# Sequence changes in a minibinder against an Actinomycetota response regulator

The target was a response regulator transcription factor from Actinomycetota.

Target sequence: MERAIRVLLVEDNDVYRLSLEFLLDRYDGLEVVGSVAMGSAAATACSELEADVVVIDYRLPDMDGSEVAAELRERCLEASVVFLSASAGRDETAAARAAGVALVRKDEGVEVLVGAVRAAMEG

Starting binder sequence: NKPLSEEELRHVLLLLREMFDMGGLSEELWDEVKKKMEENADDPEKQVEIIKEFIRKYFGENQ

Backbone model:
Amino acid sequence: MERAIRVLLVEDNDVYRLSLEFLLDRYDGLEVVGSVAMGSAAATACSELEADVVVIDYRLPDMDGSEVAAELRERCLEASVVFLSASAGRDETAAARAAGVALVRKDEGVEVLVGAVRAAMEG
Amino acid sequence: NKPLSEEELRHVLLLLREMFDMGGLSEELWDEVKKKMEENADDPEKQVEIIKEFIRKYFGENQ
Repeated sequence: MERAIRVLLVEDNDVYRLSLEFLLDRYDGLEVVGSVAMGSAAATACSELEADVVVIDYRLPDMDGSEVAAELRERCLEASVVFLSASAGRDETAAARAAGVALVRKDEGVEVLVGAVRAAMEG
Repeated sequence: NKPLSEEELRHVLLLLREMFDMGGLSEELWDEVKKKMEENADDPEKQVEIIKEFIRKYFGENQ
């Protein structure tokens, strides 16, 4: 049987994080292996949990998504990144383009995020 | 953490609606859960409890 895509969530809002974690874990081929509330915890968690894809809320209390992605490129080499954003403003869109990662809006529905996660593995 | 903004609450409700649809749950149940989440907009710990109770009650056999 094919191995599930191991997803790590980086999202500071407890209510949103719980909801998204549960919903994503129910999609075929995806397994949410963990979630963290702070960008500074992402690289360690990614490495320890052997995440395949890290879904990063672009706006975090301690870092922005670009800073997290940069740290992951150094400390969790095999993981792909997807940015998640409430607004997809100019800064967020430019950062995603510069990093070559997908940006998904929170109001687009979870199926768009699932598609981006699967596409990140095909890369 | 801190209370959800109105926008953040809308995003949470979108996720919960998708969860409701995936489980094939009634519109009456959705109305109840939505109302509880909105009534507790200033209490994220209570909102977490509401979601955990909902998941346990209606999806717990699938865990």

All structures and changes in binding reported here were predicted, not measured.

## M22W

The binder was modified by M22W, and its predicted affinity for the target fell. In the starting design, Met22 on binder helix 1 lay against target Leu23, Arg26 and Tyr27. Tryptophan retained only Arg26, and binder Phe59 lost its own contact with that arginine. The rigid indole probably could not follow a surface that the flexible methionine fitted, so the extra bulk brought less contact. The starting design was retained.

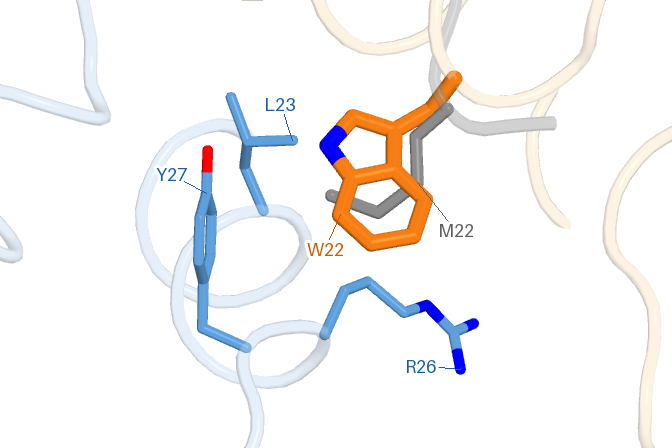
M22W beside target Leu23, Arg26 and Tyr27, with the old side chain in gray, the new one in orange and target residues in blue. Here and below, any dashes link polar atoms that lie close in one sampled model; the text counts only contacts that most of the models share.

## I51M

Per the model, I51M probably lowered affinity for the target. Both isoleucine and methionine at this helix 3 position met target Leu18. Elsewhere, binder Met19 gained target Leu23, while binder Leu4 and Phe59 parted from target Val15 and Arg26, respectively. The stiffer, branched isoleucine may have seated the helix better, although the local contacts did not explain the difference. Ile51 was kept.

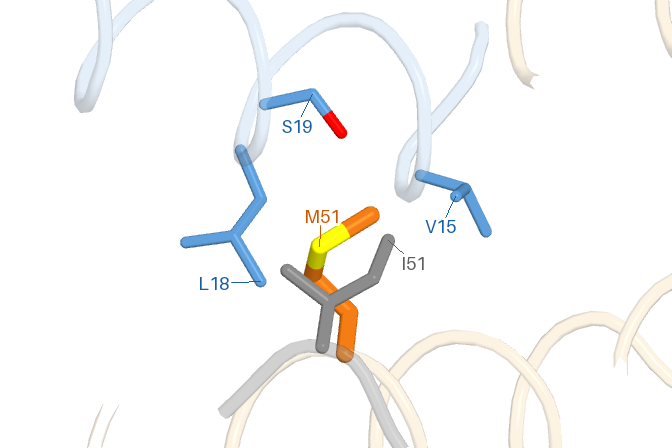
I51M with target Val15, Leu18 and Ser19.

## D43S

The next design carried D43S. Relative to the best design so far, its computed affinity was essentially neither raised nor lowered. Position 43 lay in a binder loop, where neither aspartate nor serine made a lasting contact with the target. Removing a negative charge away from the interface apparently mattered little, and the change was not adopted.

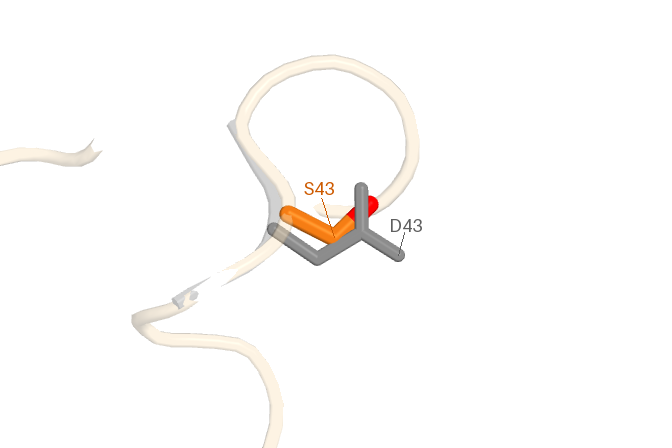
D43S, with no target residue near enough to be drawn.

## V48N

Relative to the best design so far, V48N seemed to strongly disfavor complex formation in the model. Val48 on binder helix 3 had rested against target Asp14 and Val15, whereas asparagine only grazed them. New contacts from binder Met19 to target Leu23 and from binder Ile51 to target Val15 did not compensate. A polar amide was probably a poor partner for the nonpolar side chain of Val15, and asparagine also tends to weaken helices. The change was discarded.

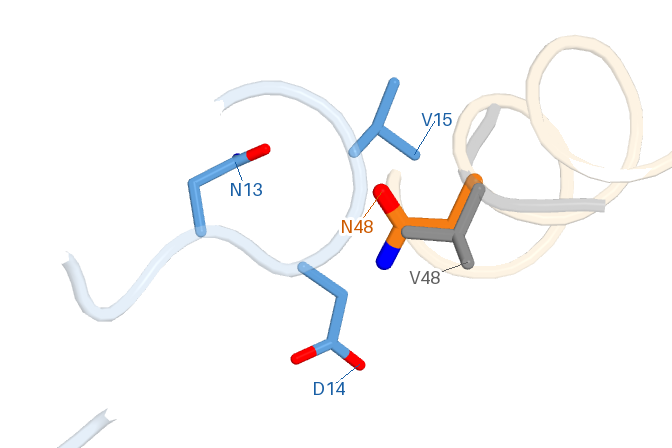
V48N near target Asn13, Asp14 and Val15, with the old binder laid onto the new pose.

## M19I

The predicted interaction between the target and the M19I variant was largely unaffected. Met19 on binder helix 1 had contacted target Phe22, and isoleucine reached target Ser19 and Leu23 as well. At the same time, binder Leu15 lost its contact with Leu23. Hydrophobic packing thus appeared to be redistributed between neighboring helical turns with no net benefit. Met19 stayed in place.

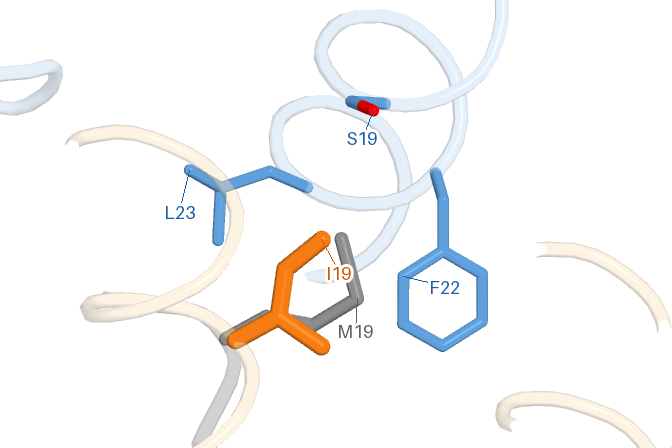
M19I with target Ser19, Phe22 and Leu23.

## M22P

When M22P was introduced, the binder's predicted affinity fell sharply. Methionine had engaged target Leu23, Arg26 and Tyr27, but the proline variant could not be placed reliably on the target, so its contacts were unknown. Proline lacks the backbone amide hydrogen used in helical hydrogen bonding and has little reach. It may therefore have both distorted binder helix 1 and removed useful packing. The change was rejected.

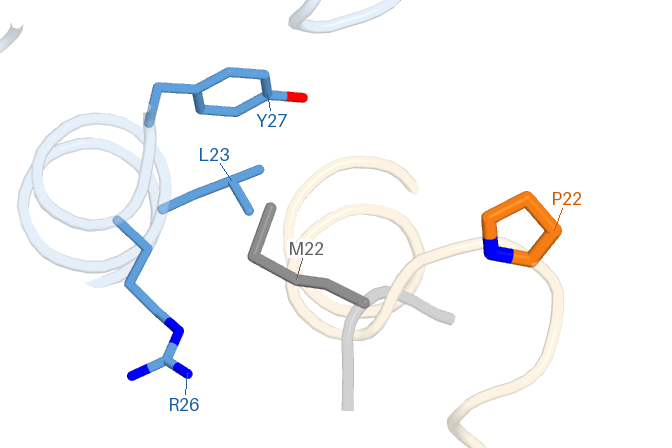
M22P laid onto the earlier design's pose, beside target Leu23, Arg26 and Tyr27.

## E7H, E8K and M22V

According to the model, E7H, E8K and M22V together probably lowered affinity by a wide margin. On binder helix 1, Glu7 had only brushed target Ala86, and Glu8 target Asn13, while Met22 had fitted against target Leu23, Arg26 and Tyr27. No dependable arrangement of the new complex emerged. Replacing methionine with a short, branched valine was a plausible cause, given the earlier results at position 22, but its effect could not be separated from that of replacing the glutamates. None of the changes was kept.

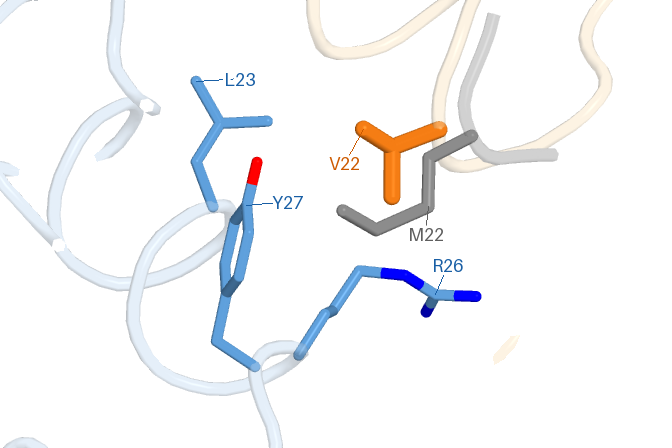
M22V with target Leu23, Arg26 and Tyr27.

## L15Y

Compared with the best design so far, L15Y appeared to make modelled complex formation much less favorable. Leu15 on binder helix 1 sat among target Tyr16, Ser19, Leu20 and Leu23, and tyrosine kept the same neighbors. The surroundings shifted, however: binder Leu4 gained target Asn13 and Tyr16, binder Glu8 also reached Tyr16, and binder Met22 lost target Leu23.

This mostly nonpolar site may have accommodated the larger ring and its hydroxyl only by displacing the helix. Additional contacts did not amount to a better fit, and the starting design remained the best so far.

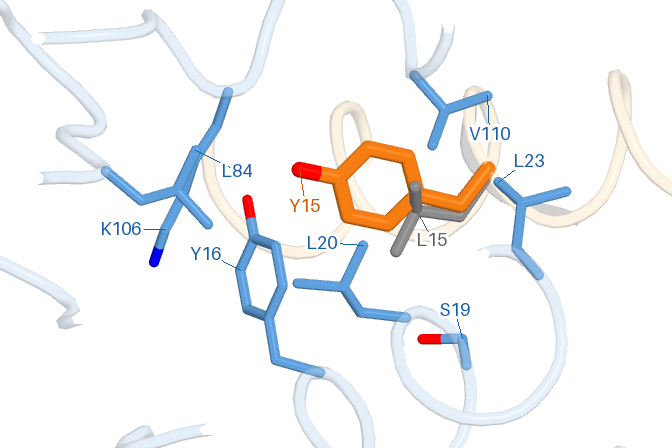
L15Y among target residues including Tyr16, Ser19, Leu20 and Leu23.

## N1S

The computed interaction with the target benefited from N1S. Asn1, in the binder's N-terminal loop, had formed a hydrogen bond to the backbone of target Asp12 and leaned on target Asp14. Serine gave up that bond and only skimmed Asp14, so these contacts did not explain the gain. An exposed hydrogen bond at a mobile chain end competes with water and may have been worth little. N1S was carried forward into all later designs.

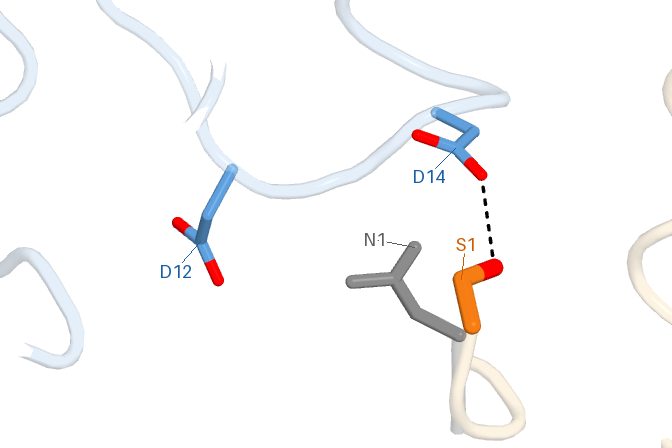
N1S with target Asp12 and Asp14.

## E61I

The binder was next altered by E61I, and its expected affinity dropped steeply. Glu61, in the binder's C-terminal loop, had made no persistent contact with the target, and the variant yielded no trustworthy bound structure. The contacts offered no explanation. A hydrophobic residue in place of a charged one might have disturbed the binder's own conformation. Glu61 was retained.

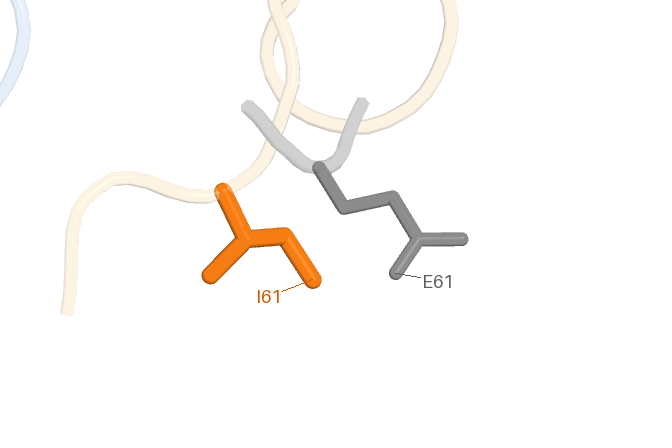
E61I laid onto the earlier design's pose, with no target residue close enough to be drawn.

## I55K

Per the model, I55K probably did little to alter affinity. Ile55 on binder helix 3 had lain against target Phe22, and lysine preserved that contact, presumably through the nonpolar part of its chain. Phe22 gained binder Ile51 as a partner but lost binder Phe59, while binder Met19 and Met22 lost target Ser19 and Leu23, respectively. Position 55 seemed able to tolerate a charge, perhaps because the amino group could stay in water. The change was not taken forward.

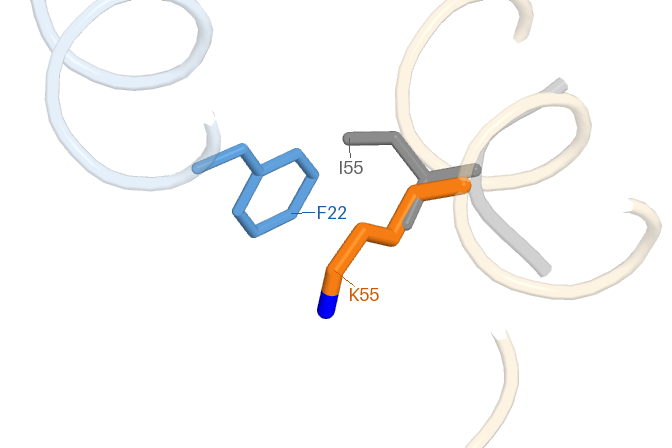
I55K beside target Phe22.

## L4P, E7A and V48A

Another design combined L4P, E7A and V48A. Its predicted affinity was lower than that of the best design so far. Leu4, in the binder's opening loop, had contacted target Val15, and proline made no stable contact in its place. Binder Ala7 lacked the marginal contact of Glu7 with target Ala86. On helix 3, Ala48 came only lightly against target Val15 and Leu18, whereas valine had sat against Asp14 and Val15.

Thinner hydrophobic cover around target Val15 was a likely explanation, although no single change could be blamed. The set was discarded.

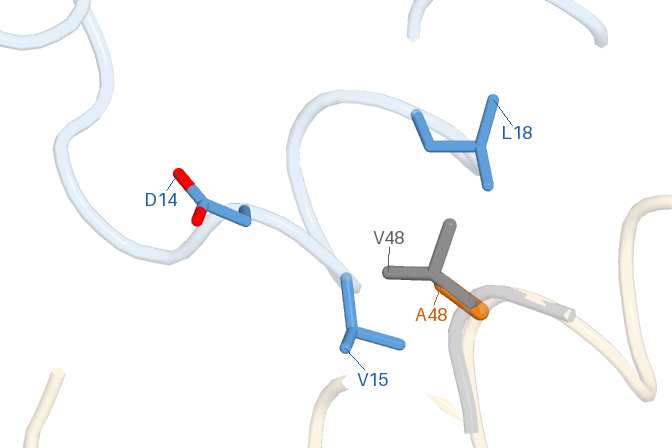
V48A with target Asp14, Val15 and Leu18.

## L15K, M22R and Q63E

Relative to the best design so far, L15K, M22R and Q63E together were predicted to disfavor complex formation greatly. Binder Leu15 and Met22 had covered a largely nonpolar stretch of the target from Tyr16 to Tyr27, while the terminal Gln63 had made only glancing contact with target Arg26. The variant's position on the target was too uncertain to assign contacts.

Burying lysine and arginine near target Leu20 and Leu23 would require stripping water from their charges, and Arg22 might also have repelled target Arg26. The individual effects were not resolved, and the changes were dropped.

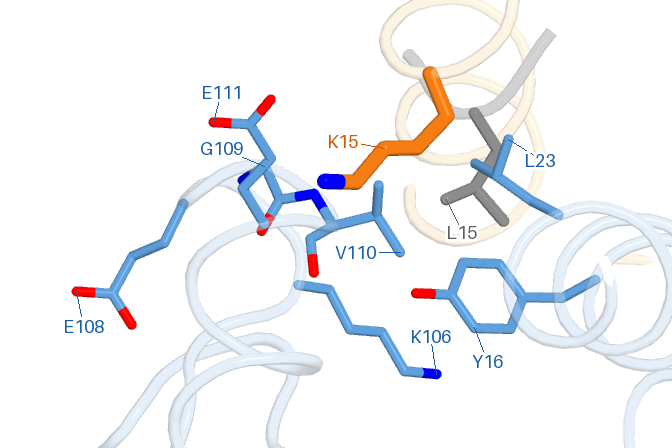
L15K laid onto the earlier design's pose, near target residues including Tyr16, Leu23, Lys106 and Val110.

## L14Q, M19I and I55K

The modelled interaction between the target and the variant bearing L14Q, M19I and I55K was about the same as before. Leu14 on binder helix 1 had rested on target Asp107, whereas glutamine only brushed Lys106 and Asp107. In the best design so far, binder Met19 reached target Ser19, Phe22 and Leu23, and isoleucine kept all but Ser19. Binder Lys55 preserved the contact with Phe22.

Elsewhere, binder Leu4 gained target Asn13, binder Phe54 gained target Phe22, and binder Met22 lost target Leu23. Since M19I and I55K had each been roughly neutral alone, position 14 also appeared tolerant, though compensation was possible. The N1S design remained the best so far.

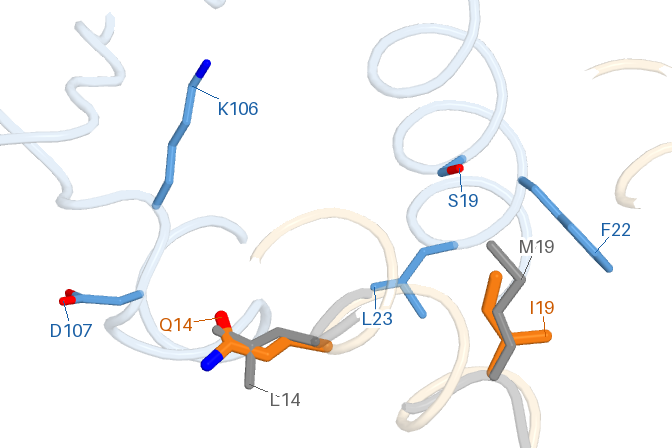
M19I and L14Q with target Ser19, Phe22, Leu23, Lys106 and Asp107.

## H11Q, V48M and I55K

With H11Q, V48M and I55K introduced together, predicted affinity held roughly steady. His11 on binder helix 1 had contacted target Tyr16, Ala86, Lys106 and Asp107, of which glutamine retained Tyr16 and Lys106. Binder Met48 kept valine's contacts with target Asp14 and Val15 and extended to Leu18. Binder Lys55 stayed on target Phe22, which gained binder Ile51 and Lys52 and lost Phe59. As with I55K alone, binder Met19 lost target Ser19 and binder Met22 lost target Leu23.

Unlike asparagine or alanine, methionine maintained the packing at position 48, which suggested a need for nonpolar bulk there. Gains and losses may also have cancelled. The changes were not adopted.

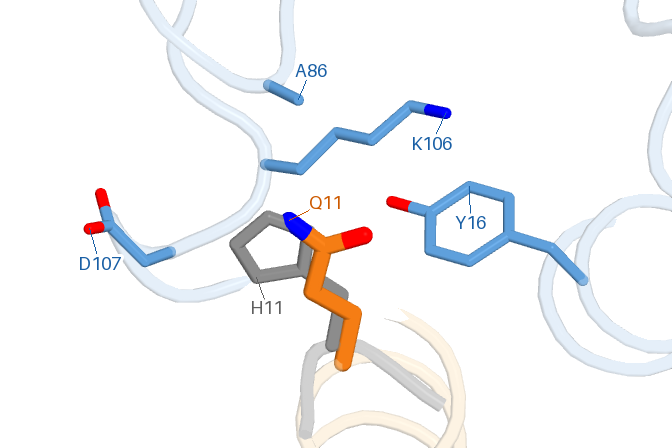
H11Q with target Tyr16, Ala86, Lys106 and Asp107.

## E6K, K52R and F54L

Per the model, E6K, K52R and F54L together probably boosted affinity. Binder position 6 on helix 1 and position 54 on helix 3 had no sustained target contact before or after, and Arg52 lay against target Leu18 as lysine had. The differences appeared elsewhere: binder Arg10 formed a salt bridge with target Asp107, and binder Phe59 lost target Arg26.

Position 6 sat one helical turn from Arg10, so replacing its glutamate with lysine may have released the arginine to pair with the target. No design tested that change alone, and the gain could be assigned only to the combination. All three changes were kept.

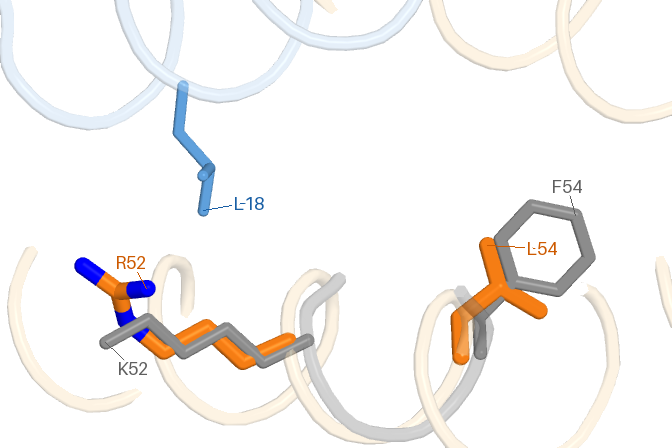
K52R and F54L with target Leu18.

## The design with N1S, E6K, K52R and F54L

The best design overall carried N1S, E6K, K52R and F54L. It was predicted to bind far better than the starting design, and its interface was modelled with confidence.

Final binder sequence: SKPLSKEELRHVLLLLREMFDMGGLSEELWDEVKKKMEENADDPEKQVEIIRELIRKYFGENQ

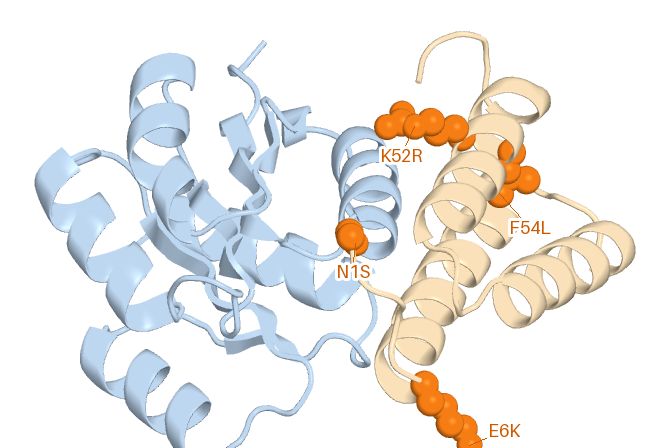
The final complex, with the target in pale blue, the binder in pale orange and the side chains that differ from the start as orange spheres.

The predictions favored a binder that laid closely fitting nonpolar side chains from helices 1 and 3 along the target helix spanning Asp14 to Arg26. On helix 1, they preferred Leu15 against target Tyr16, Leu20 and Leu23, and flexible Met22 against target Leu23, Arg26 and Tyr27. On helix 3, they preferred Ile51 against target Leu18, and valine or possibly methionine at position 48 against target Val15.

Polar contacts bordered this core, with binder Arg10 paired to target Asp107 and binder Glu18 hydrogen-bonded to the backbone of target Val110, although neither was varied. Binder positions 19 and 55 accepted isoleucine and lysine, respectively, which still reached target Phe22, and positions 11 and 14 tolerated glutamine in combined designs.

The predictions argued against large aromatics at binder positions 15 and 22, proline at 22, asparagine at 48, methionine at 51 and isoleucine in place of Glu61. Less directly, combined designs cautioned against positive charges at 15 and 22 and against shortening the side chains at 22 and 48.